The target is a PhnB-like domain-containing protein, or possibly one domain of it. The site combines a largely hydrophobic helical surface with neighbouring strands and loops, and the binder is a 65-residue miniprotein that meets it with two helices.

Target sequence: MTLAKNTVCIWYDRDAEEAARFYSTVFPDTELKAVHRAPSDYPAGKAGDVLTVDFTVAGIPCIGLNGGPAFKHSEAFSFQIATEDQEETDRYWNAIVGNGGQESACGWCKDKWGINWQITPSTLTEAMAAGGEEAKRAFEAMMEMGKIDVARIDAARRG

Starting binder: GRLKNKSSAQALLAAMMSMAREARLEIKRLKESGEESPEEIERLEEEKKESLLKFLEKAQYVMSQ

Structure prediction before any mutation:
């Protein structure tokens, strides 16, 4: 197999391996593939330290880079994760928020390392696809939420 | 108006969730700052909601063409 044409390189202070292992406990098609150690000292670490990890997030190839404290994550990048129902939504949301992360509004949350996630039940995507008043009502309901409540979205869609 | 494909719906959802979140965070910052009256904050919050709903309606129209 050839290398993926597109691989998401994610900056971590020093915990890229821990992060990748965490994601592998949460999301499907998500696993730590390889750990690469520094062959010599570098600005953010020493020879033998974990420098990079190869992993997937829901099938998306990623590289975690232990680059040191120079950069912080922001909402300018996020993973949007589709879910099928409330149980799956709760599972991902509670794992992220409950393991050093932080909840936010409108389906957004942030993990322990500052990476942003949008946990998006399919009922919201379906509402957007339906358009009209259904989309408007679903959006209005979502504006009041943190973690998305599927039953409330479904009720809003019906009017 | 139904959107023409699932990719368009996903993109619209991403935009709407992002803008709604930012609107809520801005209102939260105003409440915490104490610089505006409760009545002014409520008015601004409603204005932001209406603006986003108008955007959604326009996006649905454009994307359904």
């Amino acid at each position: 197999m050839t290398l993926a044409k597109n691989t998401v390189c994610i900056w971590y202070d020093r915990d890229a391996e821990e992060a990748a292992r965490f994601y592998s406990t949460v999301f499907p098609d998500t696993e730590l593939k390889a750990v690469h150690r520094a062959p010599s000292d570098y600005p953010a670490g020493k020879a033998g330290d974990v420098l990079t990890v190869d992993f997937t997030v829901a099938g998306i190839p990623c590289i975690g880079l232990n680059g040191g404290p120079a950069f912080k994550h922001s909402e300018a990048f996020s993973f949007q994760i589709a879910t099928e129902d409330q149980e799956e939504t709760d599972r991902y949301w509670n794992a992220i928020v409950g393991n050093g992360g932080q909840e936010s509004a409108c389906g957004w949350c942030k993990d322990k390392w500052g990476i942003n996630w949008q946990i998006t039940p399919s009922t919201l995507t379906e509402a957007m696809a339906a358009g009209g008043e259904e989309a408007k009502r679903a959006f209005e309901a979502m504006m009041e939420m943190g973690k998305i409540d599927v039953a409330r979205i479904d009720a809003a869609r019906r009017g | 108006g139904r959107l023409k494909n699932k990719s368009s719906a996903q993109a619209l959802l991403a935009a709407m969730m992002s803008m709604a979140r930012e609107a809520r965070l801005e209102i939260k910052r105003l409440k915490e700052s104490g610089e505006e009256s409760p009545e002014e904050i409520e008015r601004l919050e409603e204005e932001k909601k209406e603006s986003l709903l108008k955007f959604l309606e326009k996006a649905q129209y454009v994307m359904s063409q």

All structures and binding effects described here are computed, not measured. Each mutant is built on the incumbent, the best design so far, and compared with it. Mutations always refer to the binder.

Problem: In the binder's first helix, R21 forms a salt bridge with target E75, hydrogen-bonds to S104 and lies against A105 and W108. What does R21D do?

Solution: It is expected to hurt badly. D21 still bonds to S104 and adds a bond to the A105 backbone, but it puts a negative charge beside E75. Attraction probably turns into repulsion.

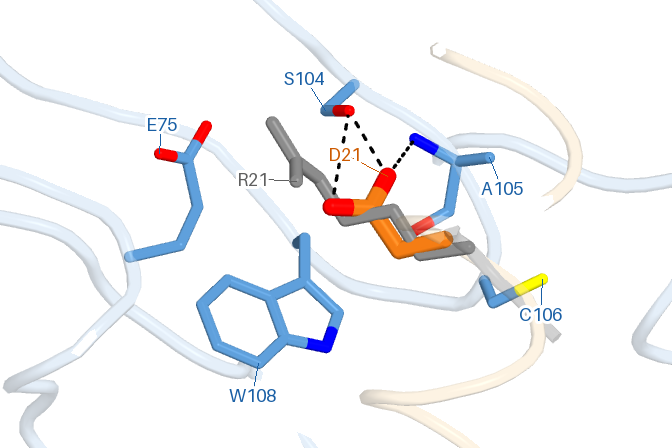
R21D near target E75, S104 and W108, with the old side chain gray, the new one orange and target residues blue. Only one of the repeated predictions is pictured each time, with dashes for its possible hydrogen bonds; only those that persist from model to model count as bonds in the text.

Problem: Along the same helix, A9 touches target M128 and A129, M17 touches G107, Q118, T120 and M142, and A20 touches C106 and F139. How do A9V, M17V and A20I fare together?

Solution: They are expected to hurt greatly, and no reliable bound structure emerges. Three beta-branched residues may strain the helix or fit poorly, but none can be singled out.

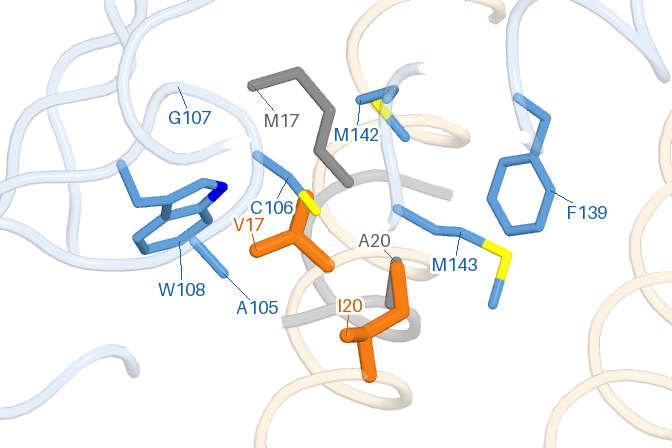
M17V and A20I with target C106, G107, F139 and M142.

Problem: Binder R24 rests on target A105 and hydrogen-bonds to the backbone of M143 and M145. What follows from R24Y?

Solution: The mutation is expected to hurt. Y24 keeps the A105 contact but makes neither bond, and binder R21 slips off A105. A rigid ring may suit this spot less than a flexible chain.

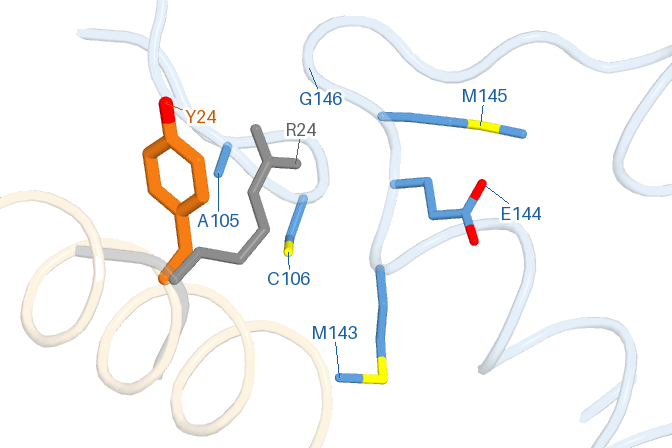
R24Y with target A105, M143 and M145.

Problem: M17 lies across target G107, Q118, T120 and M142. In the binder's second helix, L52 touches F139 and E57 has no steady partner. What about M17I, L52V and E57R?

Solution: Expect them to hurt considerably. I17 trades G107 and T120 for W108, V52 still touches F139, and R57 finds no partner. Binder L56 loses F139, so the shorter, branched side chains may disturb the hydrophobic packing.

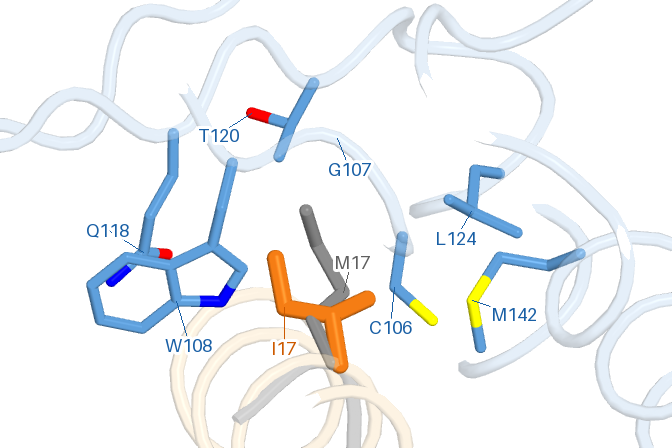
M17I with target G107, W108, Q118, T120 and M142.

Problem: A9 sits against target M128 and A129, A14 grazes Q80 and Q118, and R24 bonds to the M143 and M145 backbone. Do A9Y, A14M and R24K help or hurt?

Solution: The combination is expected to hurt. Y9 and M14 gain no partners, while K24 holds M143 but not M145. Binder L3 also loses its hold on A129, perhaps displaced by the bulky tyrosine.

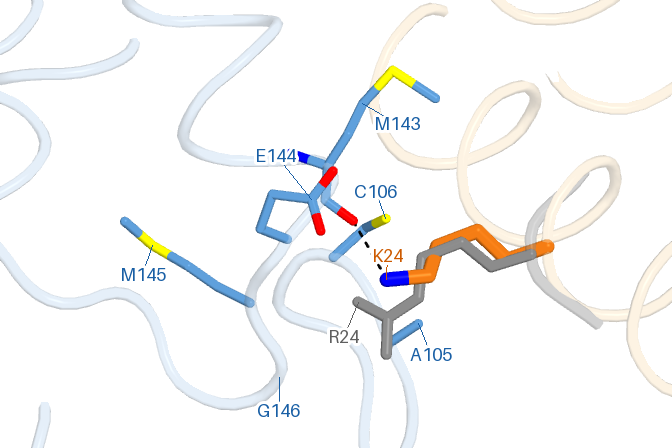
R24K with target A105, M143 and M145.

Problem: R24 bonds to target backbone, L53 touches target K136, F139 and E140, and Q60 touches G131 and bonds to the M128 backbone. What happens with R24F, L53W and Q60Y?

Solution: This mutant is expected to hurt a great deal. Y60 keeps its bond and adds packing, but F24 makes no hydrogen bonds, W53 swaps E140 for A135, and binder A20 leaves F139. Three rings may be too much bulk.

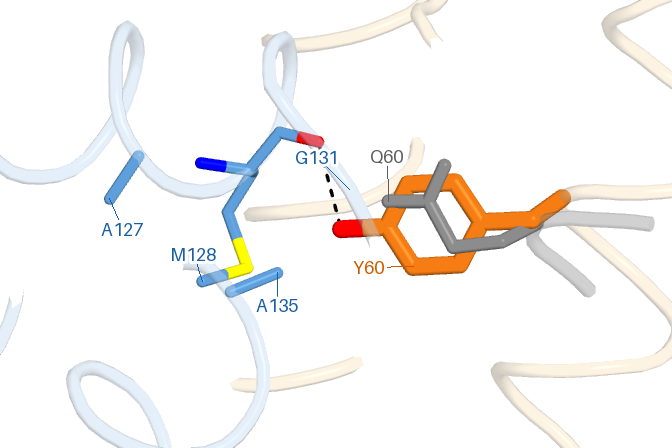
Q60Y with target M128, G131 and A135.

Problem: L12 leans on target M128, and R21 makes polar contacts with E75 and S104. What is the effect of L12V with R21I?

Solution: The pair is expected to hurt sharply. V12 still reaches M128, and I21 touches A105 and W108, but the links from position 21 to E75 and S104 disappear. Losing them is a plausible cause, though L12V may contribute.

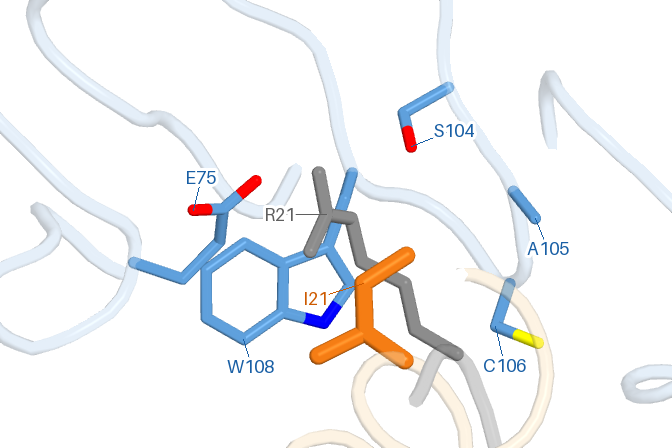
R21I with target E75, S104, A105 and W108.

Problem: L13 nestles among target T120, L124, T125 and M128, R24 bonds to target backbone, and E57 has no regular contact. How does L13M, R24E and E57K compare?

Solution: It is expected to hurt severely, and the binder cannot be placed with confidence. Glutamate might be repelled by the backbone carbonyls that arginine bound, but there are no contacts to check this against.

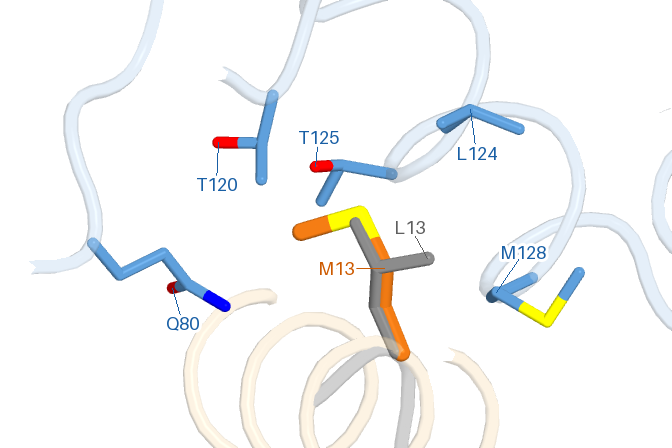
L13M with target T120, L124, T125 and M128.

Problem: Binder S18 only brushes target W108 and Q118. What does S18L bring?

Solution: It is expected to hurt. L18 does pack against W108, and binder Q10 gains a hydrogen bond to Q80. Nothing is visibly lost, so the contacts leave this result unexplained.

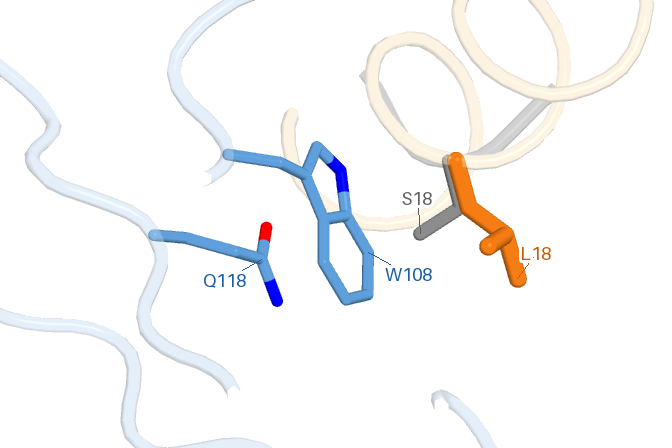
S18L with target W108 and Q118.

Problem: Q10 skims target Q80 and T125, M16 lies on F139, and E57 is unpartnered. Where do Q10L, M16V and E57W lead?

Solution: Together they are expected to hurt substantially. L10 settles on T125, V16 retains F139, and W57 just grazes G132. The contacts give no clear cause, although valine's low helix propensity could matter.

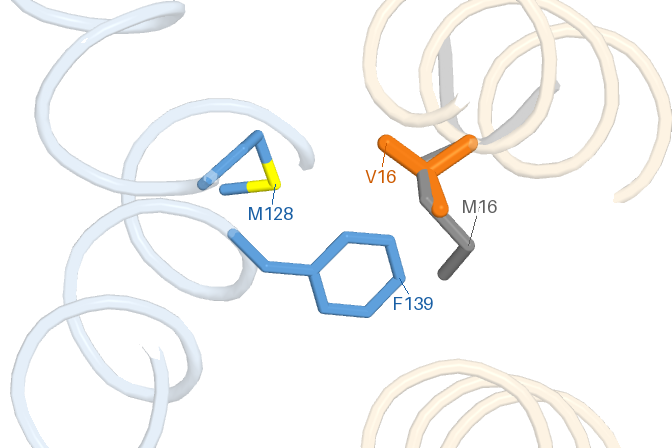
M16V with target M128 and F139.

Problem: Near the binder's C-terminus, Q60 bonds to the backbone of target M128 and touches G131. What does Q60V change?

Solution: It is expected to make little difference, and the incumbent stays. V60 keeps G131 and loses the hydrogen bond, suggesting that this peripheral bond is worth little.

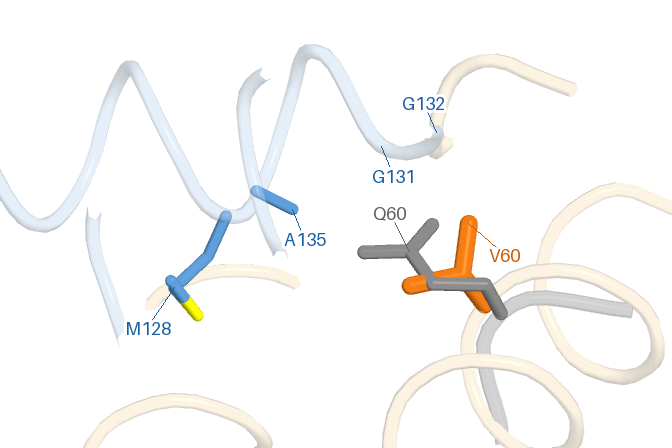
Q60V with target M128 and G131.

Problem: R21 pairs with target E75, bonds to S104 and touches A105 and W108, while E50 has no lasting target contact. How do R21H and E50Q fare?

Solution: They are expected to help, and this mutant becomes the incumbent. H21 gives up the salt bridge but keeps all four neighbours and the S104 bond, and binder L25 now touches E75. A compact polar ring may fit well here. Q50 stays unpartnered but removes a negative charge, so the credit cannot be divided.

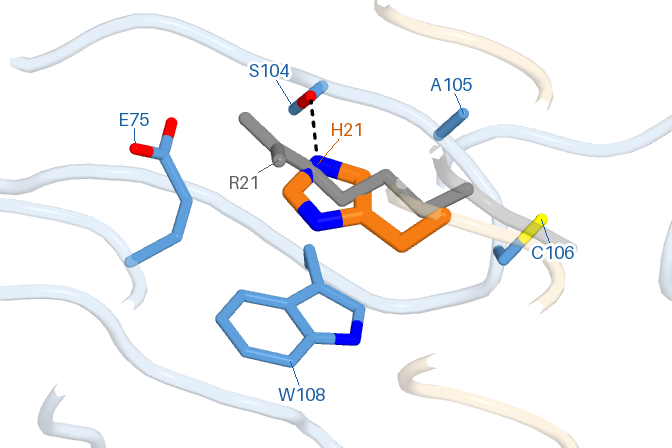
R21H with target E75, S104, A105 and W108.

Problem: In the new incumbent, Q10 skims target Q80 and T125, M17 touches G107 and M142, and K49 lies against E140 and M143. What comes of Q10K, M17G and K49I?

Solution: They are expected to hurt heavily. K10 remains marginal, and G17 and I49 hardly reach the target. Glycine probably leaves a cavity and loosens the helix, while isoleucine cannot complement E140's charge.

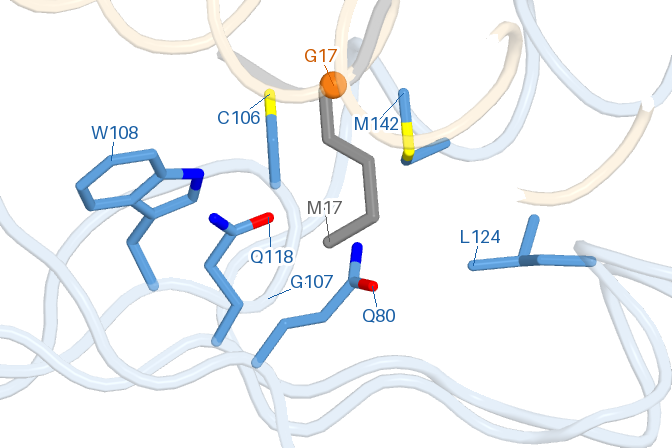
M17G with target C106, G107, W108 and M142.

Problem: G1 grazes target A129, Q10 grazes Q80 and T125, and K49 meets E140 and M143. What about G1W, Q10S and K49F?

Solution: The trio is expected to hurt. W1 finds no stable contact, S10 stays marginal, and F49 keeps M143 but loses E140. Binder H21 also leaves E75. Removing lysine from beside an acidic residue may account for part of the cost.

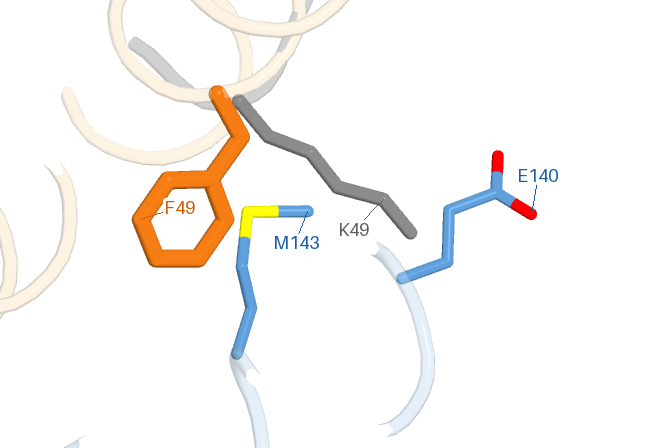
K49F with target E140 and M143.

Problem: L3, in the binder's opening loop, touches target A129 and forms a backbone hydrogen bond with it. M16 touches F139, and M17 touches G107 and M142. What do L3M, M16H and M17Y do?

Solution: They are expected to hurt badly, with no dependable model of the complex. Polar rings may be poor substitutes for flexible methionines against this hydrophobic surface, though no mutation is isolated.

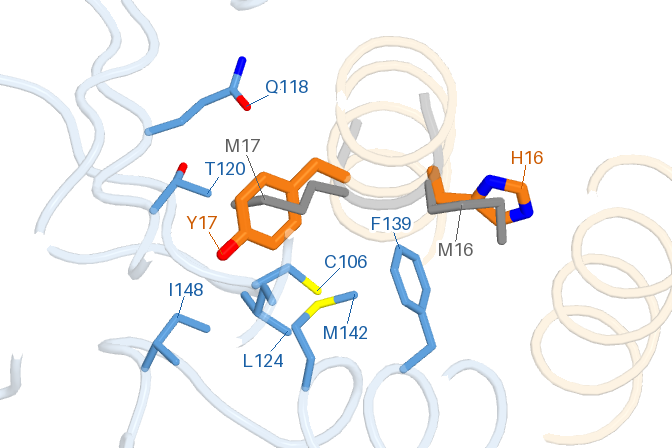
M17Y and M16H with target C106, T120, F139 and M142.

Problem: R24 touches target A105 and bonds to the M143 and M145 backbone. E42 and E45, in the second helix, have no steady partners. How do R24M, E42A and E45K perform?

Solution: This set is expected to help, and it is carried forward. M24 keeps A105 without the hydrogen bonds, A42 makes no contact, and K45 forms a salt bridge with target E144. Better charge matching near the acidic E140 and E144 is a likely reason, and methionine may fit where rings do not. The separate contributions are unknown.

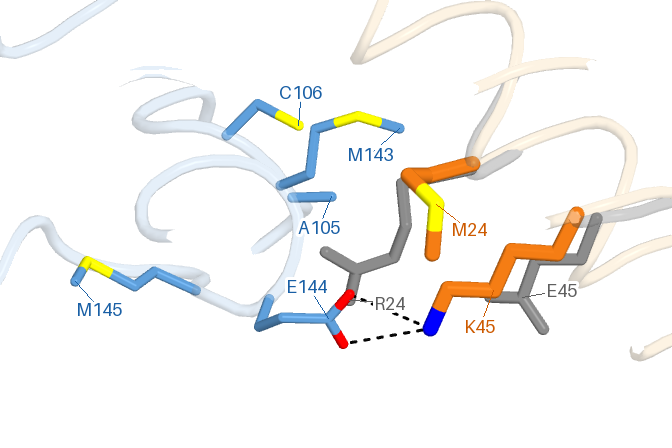
R24M and E45K with target A105, M143 and E144.

Problem: In this incumbent, L3 touches target A129 without the backbone hydrogen bond. What does L3I do?

Solution: It is expected to help and joins the incumbent. I3 packs on A129 and restores the bond, while binder Q60 shifts its own bond from M128 to A129. Beta-branching favors an extended backbone, which may position this loop better.

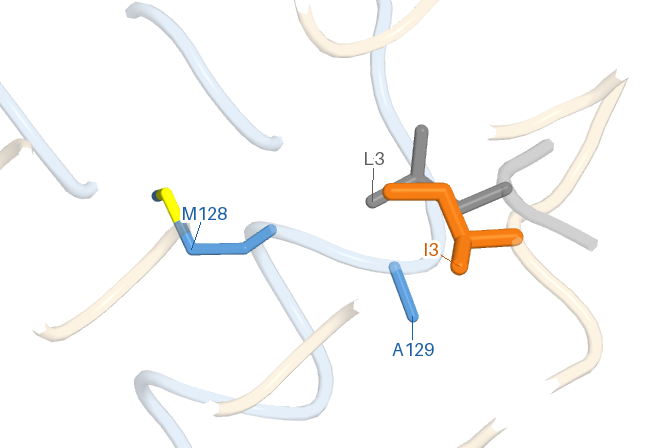
L3I with target M128 and A129.

Problem: Binder L25, in the first helix, touches target E75. What is the effect of L25M?

Solution: Predicted binding is about the same, so the mutation is not kept. M25 leaves E75 and only brushes S104, and binder H21 loses its packing on S104. These contacts may contribute little.

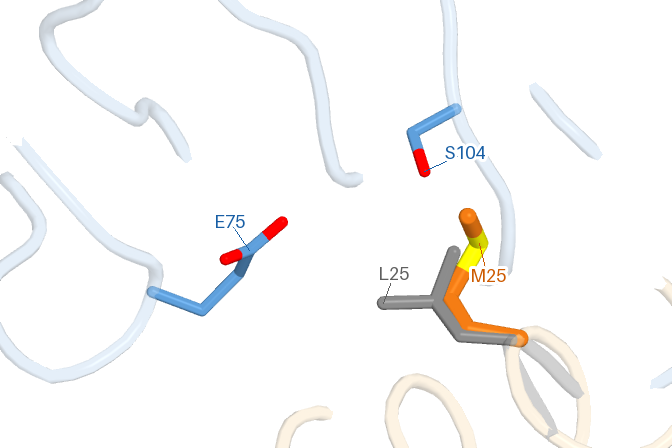
L25M with target E75 and S104.

The best design carries L3I, R21H, R24M, E42A, E45K and E50Q. It is predicted to bind far better than the starting binder, and its interface is modelled with confidence.

Final binder: GRIKNKSSAQALLAAMMSMAHEAMLEIKRLKESGEESPEEIARLKEEKKQSLLKFLEKAQYVMSQ

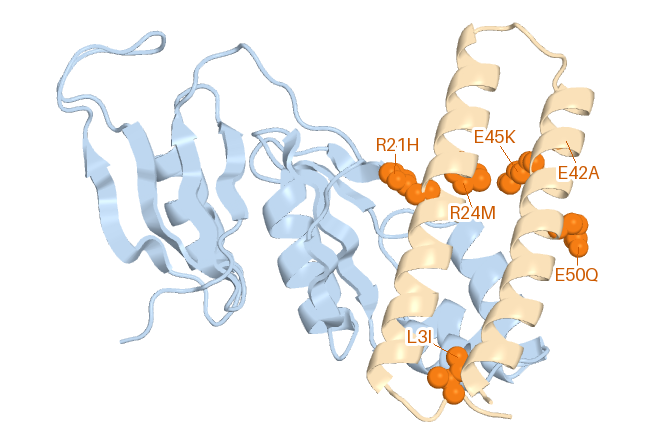
The final complex, with the target pale blue, the binder pale orange and side chains that differ from the start as orange spheres.

The predictions favor a hydrophobic centre: binder L12 and L13 against target M128, M17 against G107, T120 and M142, and M16, A20, L52, L53 and L56 around F139. Mutants that alter this centre all fare worse, though always with several mutations at once, so the cautious course is to keep its leucines, methionines and alanine.

Around that centre, they favor a polar side chain at binder position 21 that bonds to target S104 without repelling E75, as histidine does. They also favor lysines at 45 and 49 facing E144 and E140, and isoleucine at 3 against A129. Methionine serves at 24, at least alongside E42A and E45K, while 25 and 60 tolerate the single substitutions tried. The predictions argue against aspartate at 21, aromatic rings at 24, leucine at 18 and, less directly, hydrophobic replacements for K49.